User: The surface I want to bind poses a mixed chemical problem: greasy and aromatic side chains sit close to acids and bases, so a binder has to cover the first without mismatching the second. The target is the SWIM zinc finger domain protein from Solobacterium moorei, possibly just one domain of it. The binder is a 69-residue minibinder built around two helices.
Target sequence: MGLLELASTRSIYRGLSYYRSGAVLSASFDNKHTITAKVKGSNCEKYDVRIDLDNPRKCKCTCPHAQSRNYCKHMVAVYFYIHPFLADFKYRIIMDVLREDTKRKQDEYESIKRQVMAMSIDELRNYVINSMIEENYHNQGYDDYEDETDMELYDLFWEDKE
Starting binder sequence: RRRRRRRRRRRRLRRKMIELRAVKEAIAALARALRRGGGDTIALMREFRELEEEYREVAQEIAELAREL

In silico complex, binder last:
Amino acid sequence: MGLLELASTRSIYRGLSYYRSGAVLSASFDNKHTITAKVKGSNCEKYDVRIDLDNPRKCKCTCPHAQSRNYCKHMVAVYFYIHPFLADFKYRIIMDVLREDTKRKQDEYESIKRQVMAMSIDELRNYVINSMIEENYHNQGYDDYEDETDMELYDLFWEDKE
Amino acid sequence: RRRRRRRRRRRRLRRKMIELRAVKEAIAALARALRRGGGDTIALMREFRELEEEYREVAQEIAELAREL
């Protein structure tokens, strides 16, 4: 089990961000699996970092968060510094997911906008009326389909219409 | 509830497909670096092994998600 499996999701994202911003000042292998590095922190602070690729428990950092046996973002930044293709892989996933989420939300907005802009005043009024009726129905304690049993009764009645 | 679960599962599958594409591109870039030479071969081969493991895990998750849809 390696450093990235043990580090928290926050430490992984923050560590990747640190790496990409150039916070890893230097890193060198002491042997085949141990790396010693210096990482820039806030306010011109510099932390001494050591990571061990074979035994993550031997990882050390002089930052405050590492003192609690946590795997800090500085250790993760060093890990990405010596694994730049893995870092690019992780970064590309983040950027692609964000781009797709943004596009999906925009597409949903544009679809809703087209639908609303095509409605007549009478259609808009009917839509609002039905929405207010449906909201009152849900406010009477029959909200969300939280139980399959509740959906089963509804589906049985309307099965062929969907 | 069932409809919400299917939407979440489809979203997870789409994100895993993004991961699959990204890992394939990373492996290809690393392979080009190995052919070009001039880098630390031992370090590059370590990264290659890591990326192949990621590929296998992502592919397995995609298969599991697709089977449940």
């Amino acid at each position: 089990m390696g450093l990235l499996e043990l580090a928290s999701t926050r430490s992984i994202y923050r560590g990747l961000s640190y790496y990409r911003s150039g916070a890893v000042l230097s890193a060198s292998f002491d042997n085949k699996h141990t790396i010693t590095a210096k990482v820039k922190g806030s306010n011109c602070e510099k932390y001494d970092v050591r990571i061990d690729l074979d035994n993550p428990r031997k990882c050390k950092c002089t930052c405050p968060h590492a003192q609690s046996r946590n795997y800090c973002k500085h250790m993760v930044a060093v890990y990405f510094y010596i694994h730049p293709f893995l870092a690019d892989f992780k970064y590309r996933i983040i950027m692609d997911v964000l781009r797709e989420d943004t596009k999906r939300k925009q597409d949903e907005y544009e679809s809703i906008k087209r639908q609303v802009m095509a409605m007549s005043i009478d259609e808009l009024r009917n839509y609002v009326i039905n929405s207010m009726i449906e909201e009152n129905y849900h406010n009477q304690g029959y909200d969300d389909y939280e139980d399959e049993t509740d959906m089963e009764l509804y589906d049985l009645f309307w099965e062929d219409k969907e | 509830r069932r409809r919400r679960r299917r939407r979440r599962r489809r979203r997870r599958l789409r994100r895993k497909m993004i991961e699959l594409r990204a890992v394939k591109e990373a492996i290809a870039a690393l392979a080009r670096a190995l052919r070009r030479g001039g880098g630390d071969t031992i370090a590059l081969m370590r990264e290659f092994r890591e990326l192949e493991e990621e590929y296998r895990e992502v592919a397995q998750e995609i298969a599991e998600l697709a089977r449940e849809l």
What should I know before asking about mutations?

Model: Every structure and every binding effect discussed here is computed, not measured. On the target, the site offers F85, F89, I93 and V97 as greasy surface, with D88, D96, E100 and D101 as acids and R92 and R104 as bases. The starting binder has no dependable modelled placement on it, so its contacts can't be listed yet. It is the first working design, and each trial is judged against whichever design holds that place.

User: Take two mutations together in the binder's second helix, R46→K and L51→Y. The contacts of both old residues are unknown. Would the pair make the binder better?

Model: Probably not; it looks worse by prediction, and the working design stays as it is. No reliable contacts appear for K46 or Y51 either. R46→K keeps the positive charge, while L51→Y adds bulk and a polar group, which may be the costlier change. The trial doesn't separate them.

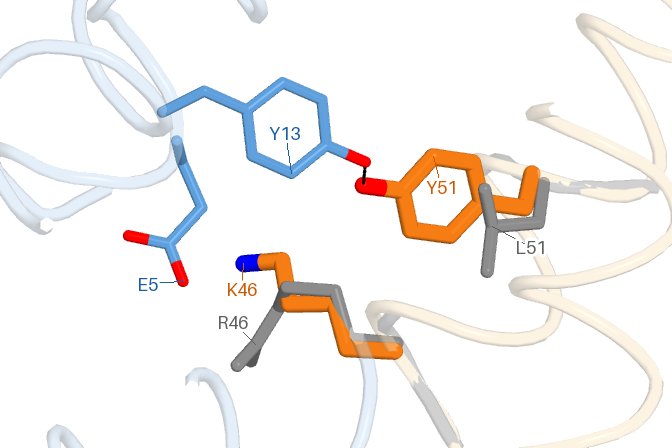
Close-up of R46→K and L51→Y with target residues E5 and Y13, the old binder laid onto the new pose; old side chains are gray, new ones orange and target residues blue. In every panel, a dashed line is a polar contact in that particular model; a bond that most other predictions lack is treated as absent in the text.

User: R1 sits in the loop that begins the binder, again with no contacts to go by. Is it true that R1→L would leave binding to the target unaffected?

Model: Yes, essentially unaffected, as far as the prediction goes, and the mutation isn't carried forward. L1 has no dependable contacts. Swapping a charge for a greasy side chain changes little, which suggests that this end of the chain contributes little.

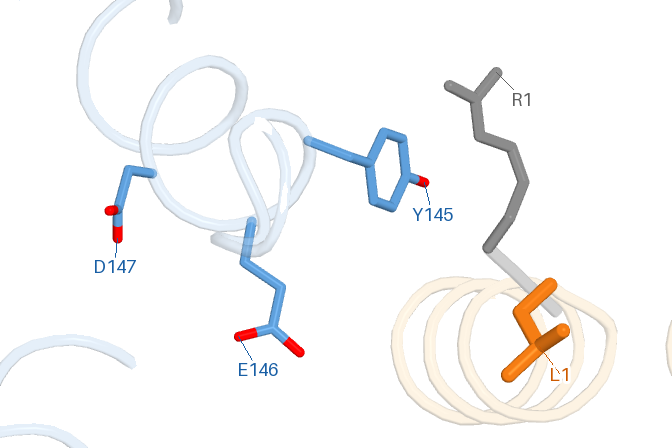
Close-up of R1→L with target residues Y145, E146 and D147.

User: Now two mutations in the first helix, R2→M and L30→K, both at positions whose contacts are unresolved. Would one anticipate this variant to bind the target less well than the working design?

Model: Yes, weaker binding is anticipated by the model, so the working design is kept. M2 and K30 gain no clear placement. One mutation removes a charge and the other puts a charge where a greasy leucine was. The second could well hurt if L30 faces something greasy, but the two were tried only as a pair here.

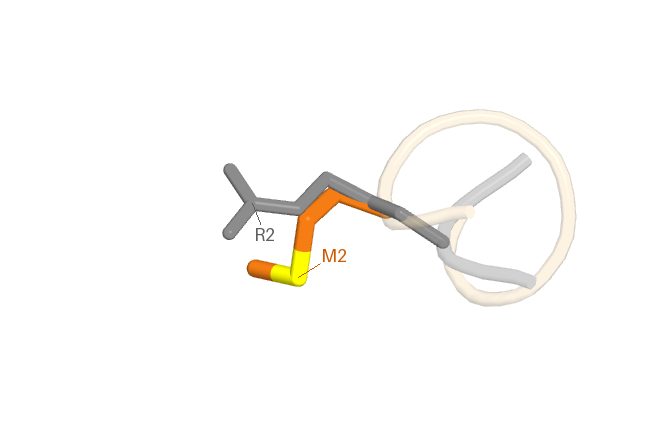
Close-up of R2→M and L30→K, the old binder laid onto the new pose, with no target residue close enough to be drawn.

User: Back to the opening loop, where R1 still has no modelled contact to lose. Would R1→N make the binder better?

Model: Probably not; it looks unchanged in the prediction, and R1 stays. N1 has no reliable contacts. A small polar side chain does as well here as the long charged one, in keeping with an end that matters little.

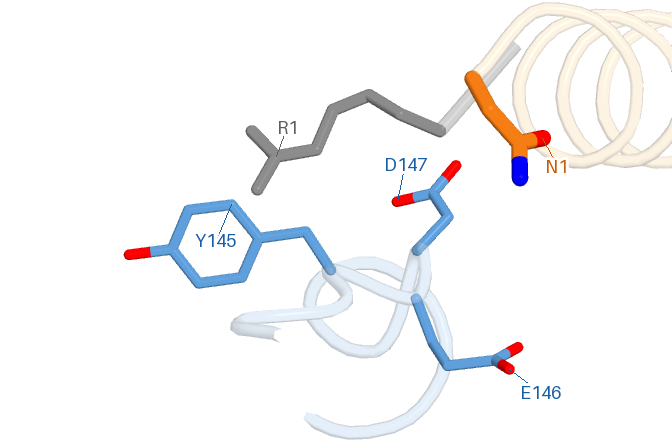
Close-up of R1→N with target residues Y145, E146 and D147.

User: R2 is at the start of the first helix, its contacts unknown. Is it true that R2→K would leave binding unaffected?

Model: Yes, essentially unaffected by prediction, and the working design keeps R2. K2 can't be placed with any assurance. Lysine preserves the positive charge, which may be why nothing shifts.

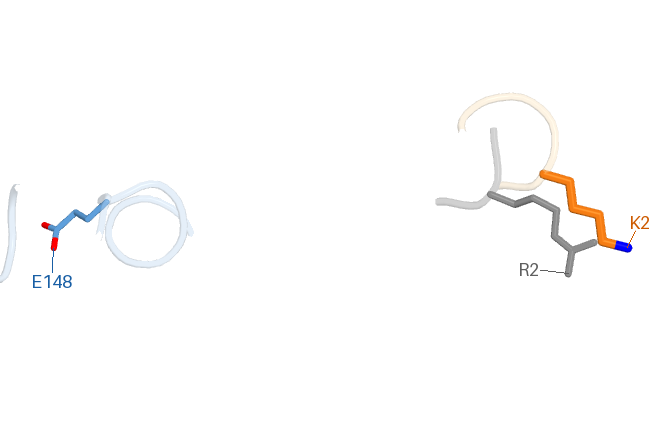
Close-up of R2→K with target residue E148.

User: E47 lies in the second helix, and no contact can be assigned to it so far. Would one anticipate the E47→S variant to bind less well than the working design?

Model: Yes, weaker binding is anticipated computationally, and E47 is retained. S47 shows no dependable contacts. Serine is shorter and uncharged, so whatever the acid's reach or charge provides is probably lost.

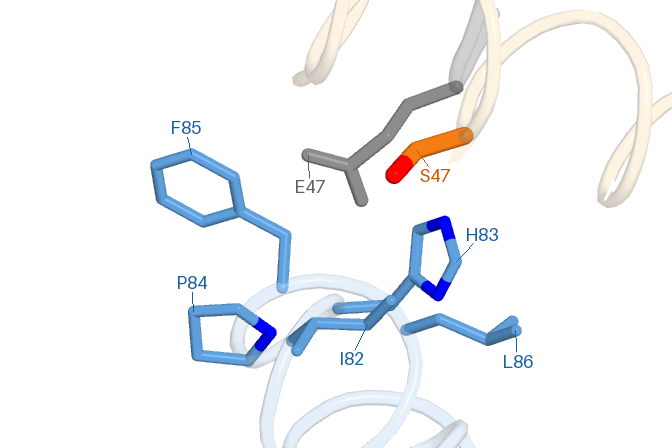
Close-up of E47→S with target residues I82, H83, P84, F85 and L86.

User: And R1→K, in that same opening loop, where the arginine has no assigned contacts? Would it make the binder better?

Model: Probably not; it looks unchanged by prediction, so R1 remains. K1 has no firm contacts. The charge is kept, but the leucine and asparagine variants did equally well without it, so charge seems unimportant here.

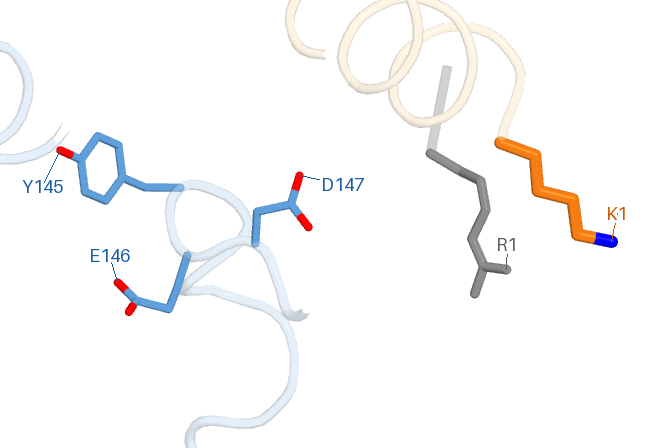
Close-up of R1→K with target residues Y145, E146 and D147.

User: R46 again, this time alone: R46→E, in the second helix, with the old contacts still unresolved. Is it true that binding would be unaffected?

Model: No, predicted binding would drop, and the working design is unchanged. E46 has no reliable placement. The mutation reverses the charge, and that is the likeliest cause, though no contact confirms it.

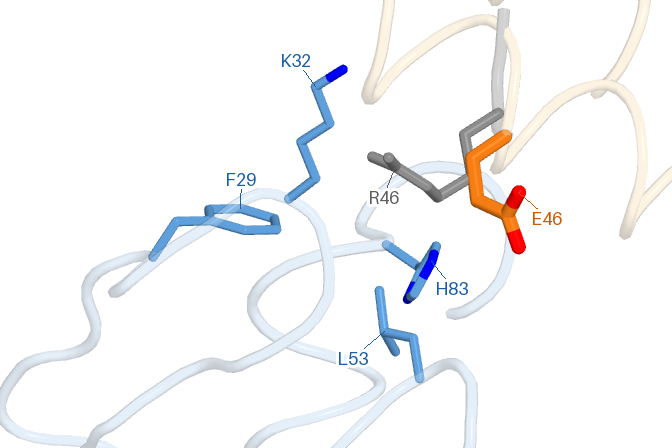
Close-up of R46→E with target residues F29, K32, L53 and H83.

User: R21 is midway along the first helix, contacts unknown. Would one anticipate the R21→K variant to bind less well than the working design?

Model: No, comparable binding is anticipated by the model, and R21 stays in place. K21 gains no definite contacts. One positive side chain replaces another, so a neutral result is plausible.

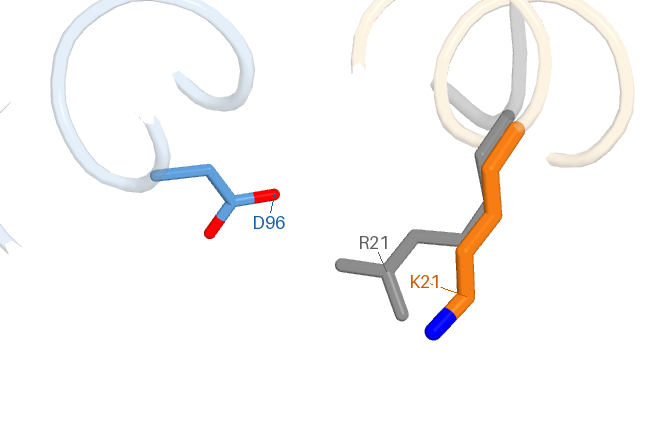
Close-up of R21→K with target residue D96.

User: What about a large aromatic in the second helix, E47→F? The glutamate's contacts are still not known. Would it make the binder better?

Model: Probably not; it looks worse by prediction, so E47 is kept. F47 has no trustworthy contacts. Phenylalanine has plenty of bulk but no charge or hydrogen-bonding group. With the serine result, this suggests that the acid itself is useful at this position.

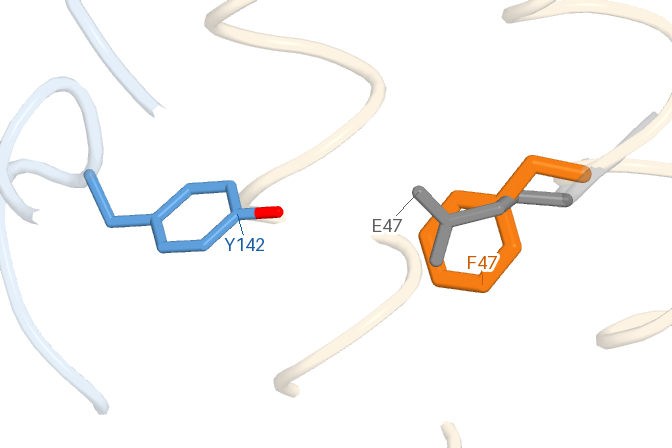
Close-up of E47→F with target residue Y142, the old binder laid onto the new pose.

User: A29 is a small residue in the first helix, with no contacts assigned. Is it true that A29→W would leave binding unaffected?

Model: No, binding would drop, according to the prediction, and the alanine stays. W29 can't be placed reliably. Tryptophan is far larger than alanine, so crowding is a fair guess, but the contacts don't settle it.

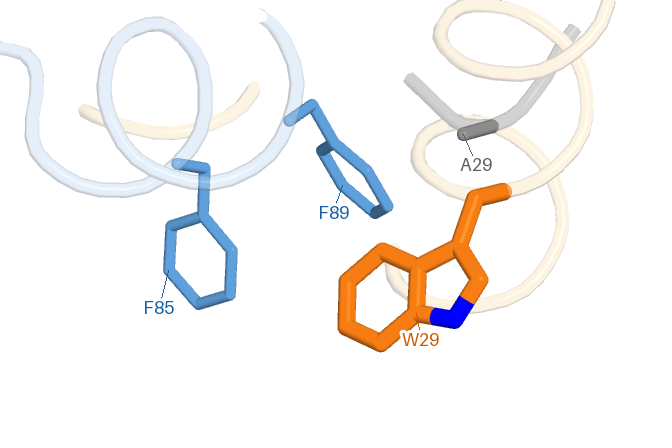
Close-up of A29→W with target residues F85 and F89.

User: A33 sits further along the first helix, also without known contacts. Would one anticipate the A33→D variant to bind less well than the working design?

Model: Yes, weaker binding is anticipated in the model, and A33 is retained. D33 has no dependable contacts. The mutation introduces a negative charge that may be unwelcome, but nothing in the contacts explains the loss.

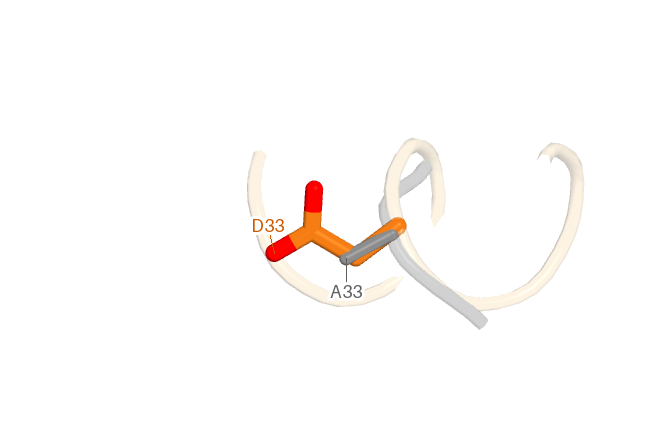
Close-up of A33→D, the old binder laid onto the new pose, with no target residue close enough to be drawn.

User: One more change in the opening loop: R1→Q, with nothing assigned to the arginine. Would it make the binder better?

Model: Probably not; it looks unchanged by prediction, and the working design keeps R1. Q1 has no clear contacts. Greasy, polar and charged side chains all score alike at this position, as expected of a residue that does little for binding.

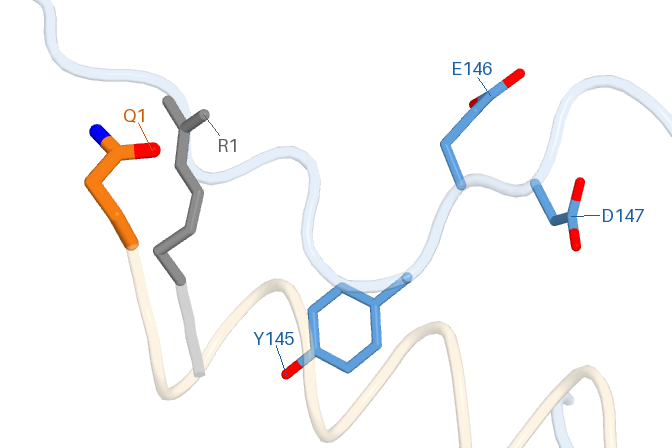
Close-up of R1→Q with target residues Y145, E146 and D147.

User: R4 is near the start of the first helix, contacts unknown. Is it true that R4→W would leave binding unaffected?

Model: Yes, essentially unaffected in the prediction, so the mutation is set aside. W4 isn't placed reliably. Trading a charge for a large aromatic is a drastic change, so this position probably carries little of the binding.

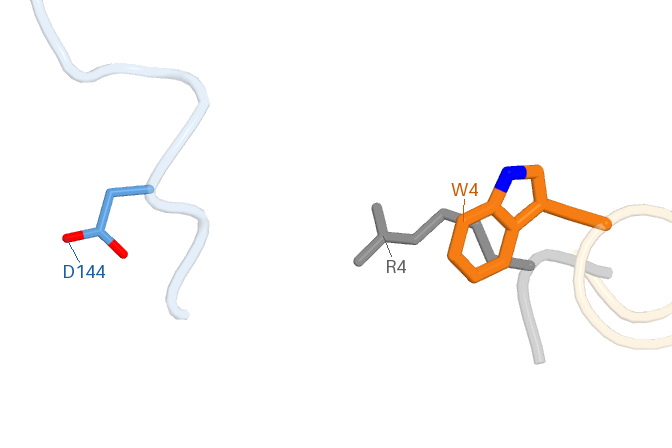
Close-up of R4→W with target residue D144.

User: A26 is another small residue in the first helix, and its contacts are unresolved. Would one anticipate the A26→F variant to bind less well than the working design?

Model: No; one would anticipate much better binding, by prediction, and A26→F is carried forward. The model now has a dependable placement, with F26 lying against the target's D88, F89 and R92. The likely reason is that a large aromatic gives F89 a greasy partner that alanine is too small to provide.

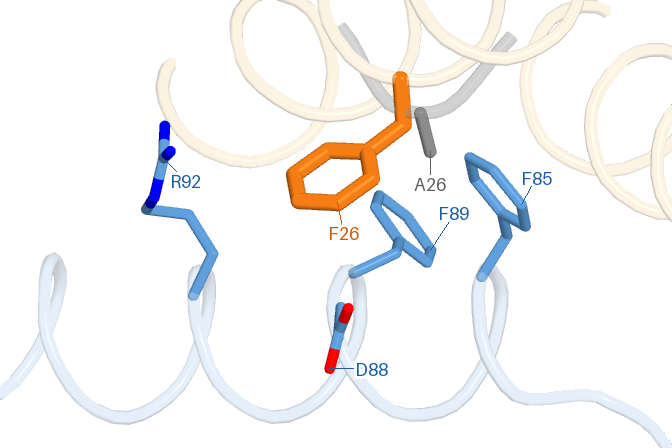
Close-up of A26→F with target residues F85, D88, F89 and R92.

User: With F26 in the working design, contacts can be read. E54, in the second helix, rests against the target's F89 and forms a salt bridge with K90. Would E54→I make the binder better?

Model: Probably, yes: far better, by prediction, and E54→I joins the working design. I54 keeps the contact with F89 but gives up the salt bridge, and elsewhere E47 loses its contact with P84. A greasy side chain probably suits the aromatic F89 better than an acid does, by enough to outweigh those losses.

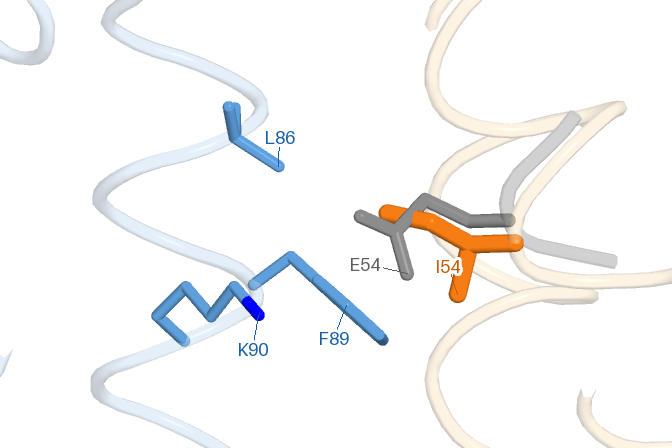
Close-up of E54→I with target residues L86, F89 and K90.

User: Two mutations in the second helix come together next, E50→M and A66→K. E50 hydrogen-bonds to the target's Y79, while A66 has no lasting target contact. Is it true that the pair would leave binding unaffected?

Model: No, predicted binding would rise, and both mutations are carried forward. M50 swaps the hydrogen bond for packing against Y79 and H83, while K66 still makes no lasting contact. Greasy contact with the two rings may account for the gain, but A66→K was not tried separately, so its share is unknown.

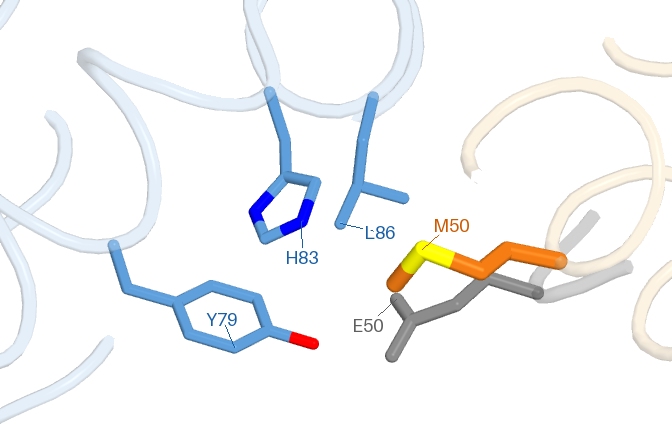
Close-up of E50→M with target residues Y79, H83 and L86.

User: L51, in the second helix, packs against the target's F89. Would one anticipate the L51→V variant to bind less well than the working design?

Model: Yes, much weaker binding is anticipated by the model, and L51 stays. The dependable placement disappears, so V51 has no contacts to report. Valine is still greasy but smaller, so it probably fills the space beside F89 less well.

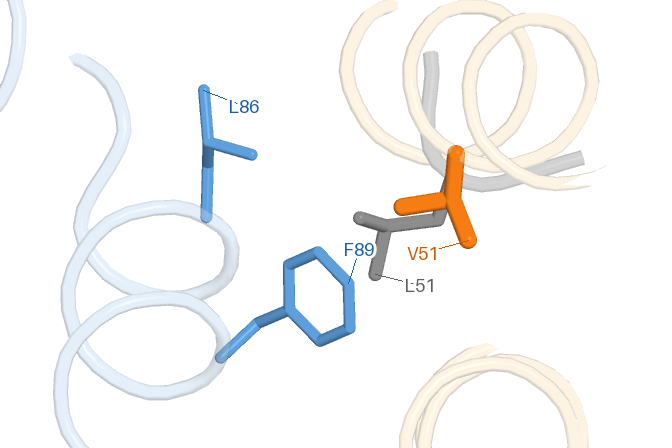
Close-up of L51→V with target residues L86 and F89.

User: Consider L30→V in the first helix together with E47→T in the second. L30 packs against F85. E47 touches H83 and F85, and its side chain hydrogen-bonds to the backbone of F85 and L86. Would the pair make the binder better?

Model: Probably not; it looks far worse by prediction, and neither mutation is kept. No reliable placement remains for V30 or T47. Both new side chains are smaller, and threonine also lacks the acid group, so packing and hydrogen bonding could both suffer. The pair doesn't show which loss weighs more.

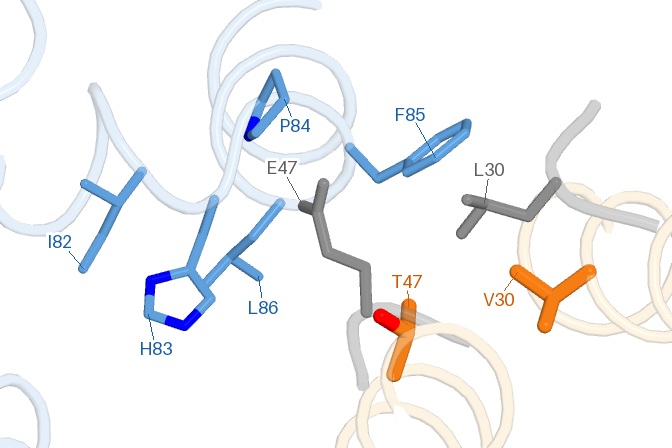
Close-up of L30→V and E47→T with target residues I82, H83, P84, F85 and L86.

User: Which design leads after all of these?

Model: The one that carries A26→F, E54→I, E50→M and A66→K. It is predicted to bind far better than the starting binder, and its modelled placement is dependable. Whether it binds in reality is unknown.
Leading binder sequence: RRRRRRRRRRRRLRRKMIELRAVKEFIAALARALRRGGGDTIALMREFRMLEEIYREVAQEIAELKREL

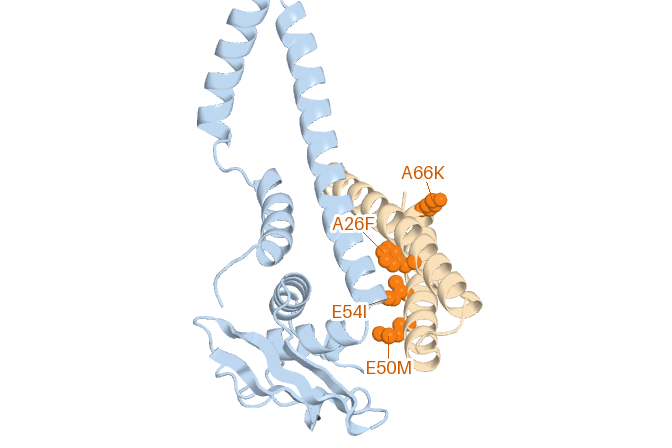
The whole final complex, with the target in pale blue, the binder in pale orange and the side chains that differ from the start as orange spheres.

User: So what does this target want from a binder?

Model: The predictions favor a greasy core built around the target's F85 and F89. From the binder's first helix, F26 reaches both, L30 covers F85, and A22 and V23 lie against F89. From the second, L44 meets F85, while L51 and I54 meet F89. Position 26 wants a large aromatic rather than alanine, and position 54 a greasy side chain rather than an acid. Leucine is the best choice tried at 51: valine is predicted to be far worse, and tyrosine also does badly, though only alongside R46→K. Leucine also looks right at 30, but both alternatives there came with a second mutation.

Beside that core, M50 packs on Y79 and H83. A greasy side chain seems to suit that spot, with the caution that A66→K arrived with it. Position 47 wants glutamate, whose side chain hydrogen-bonds to the backbone of F85 and L86. Serine and phenylalanine are each predicted to be worse, as is threonine when paired with L30→V.

Charge matters around the edge. In the model, the binder's R15 pairs with D101 and its E25 with R92, while I18 packs among D96, V97 and E100. R46 lies against L53, and an acid there is predicted to hurt. R14 sits near the target's R104, a like-charge pairing that no trial tests.

What the predictions advise against is trimming the leucine at 51, replacing the acid at 47, or placing tryptophan at 29 or aspartate at 33, although the contacts don't explain those last two. Position 1 tolerates everything tried, so effort is better spent on the residues facing F85 and F89.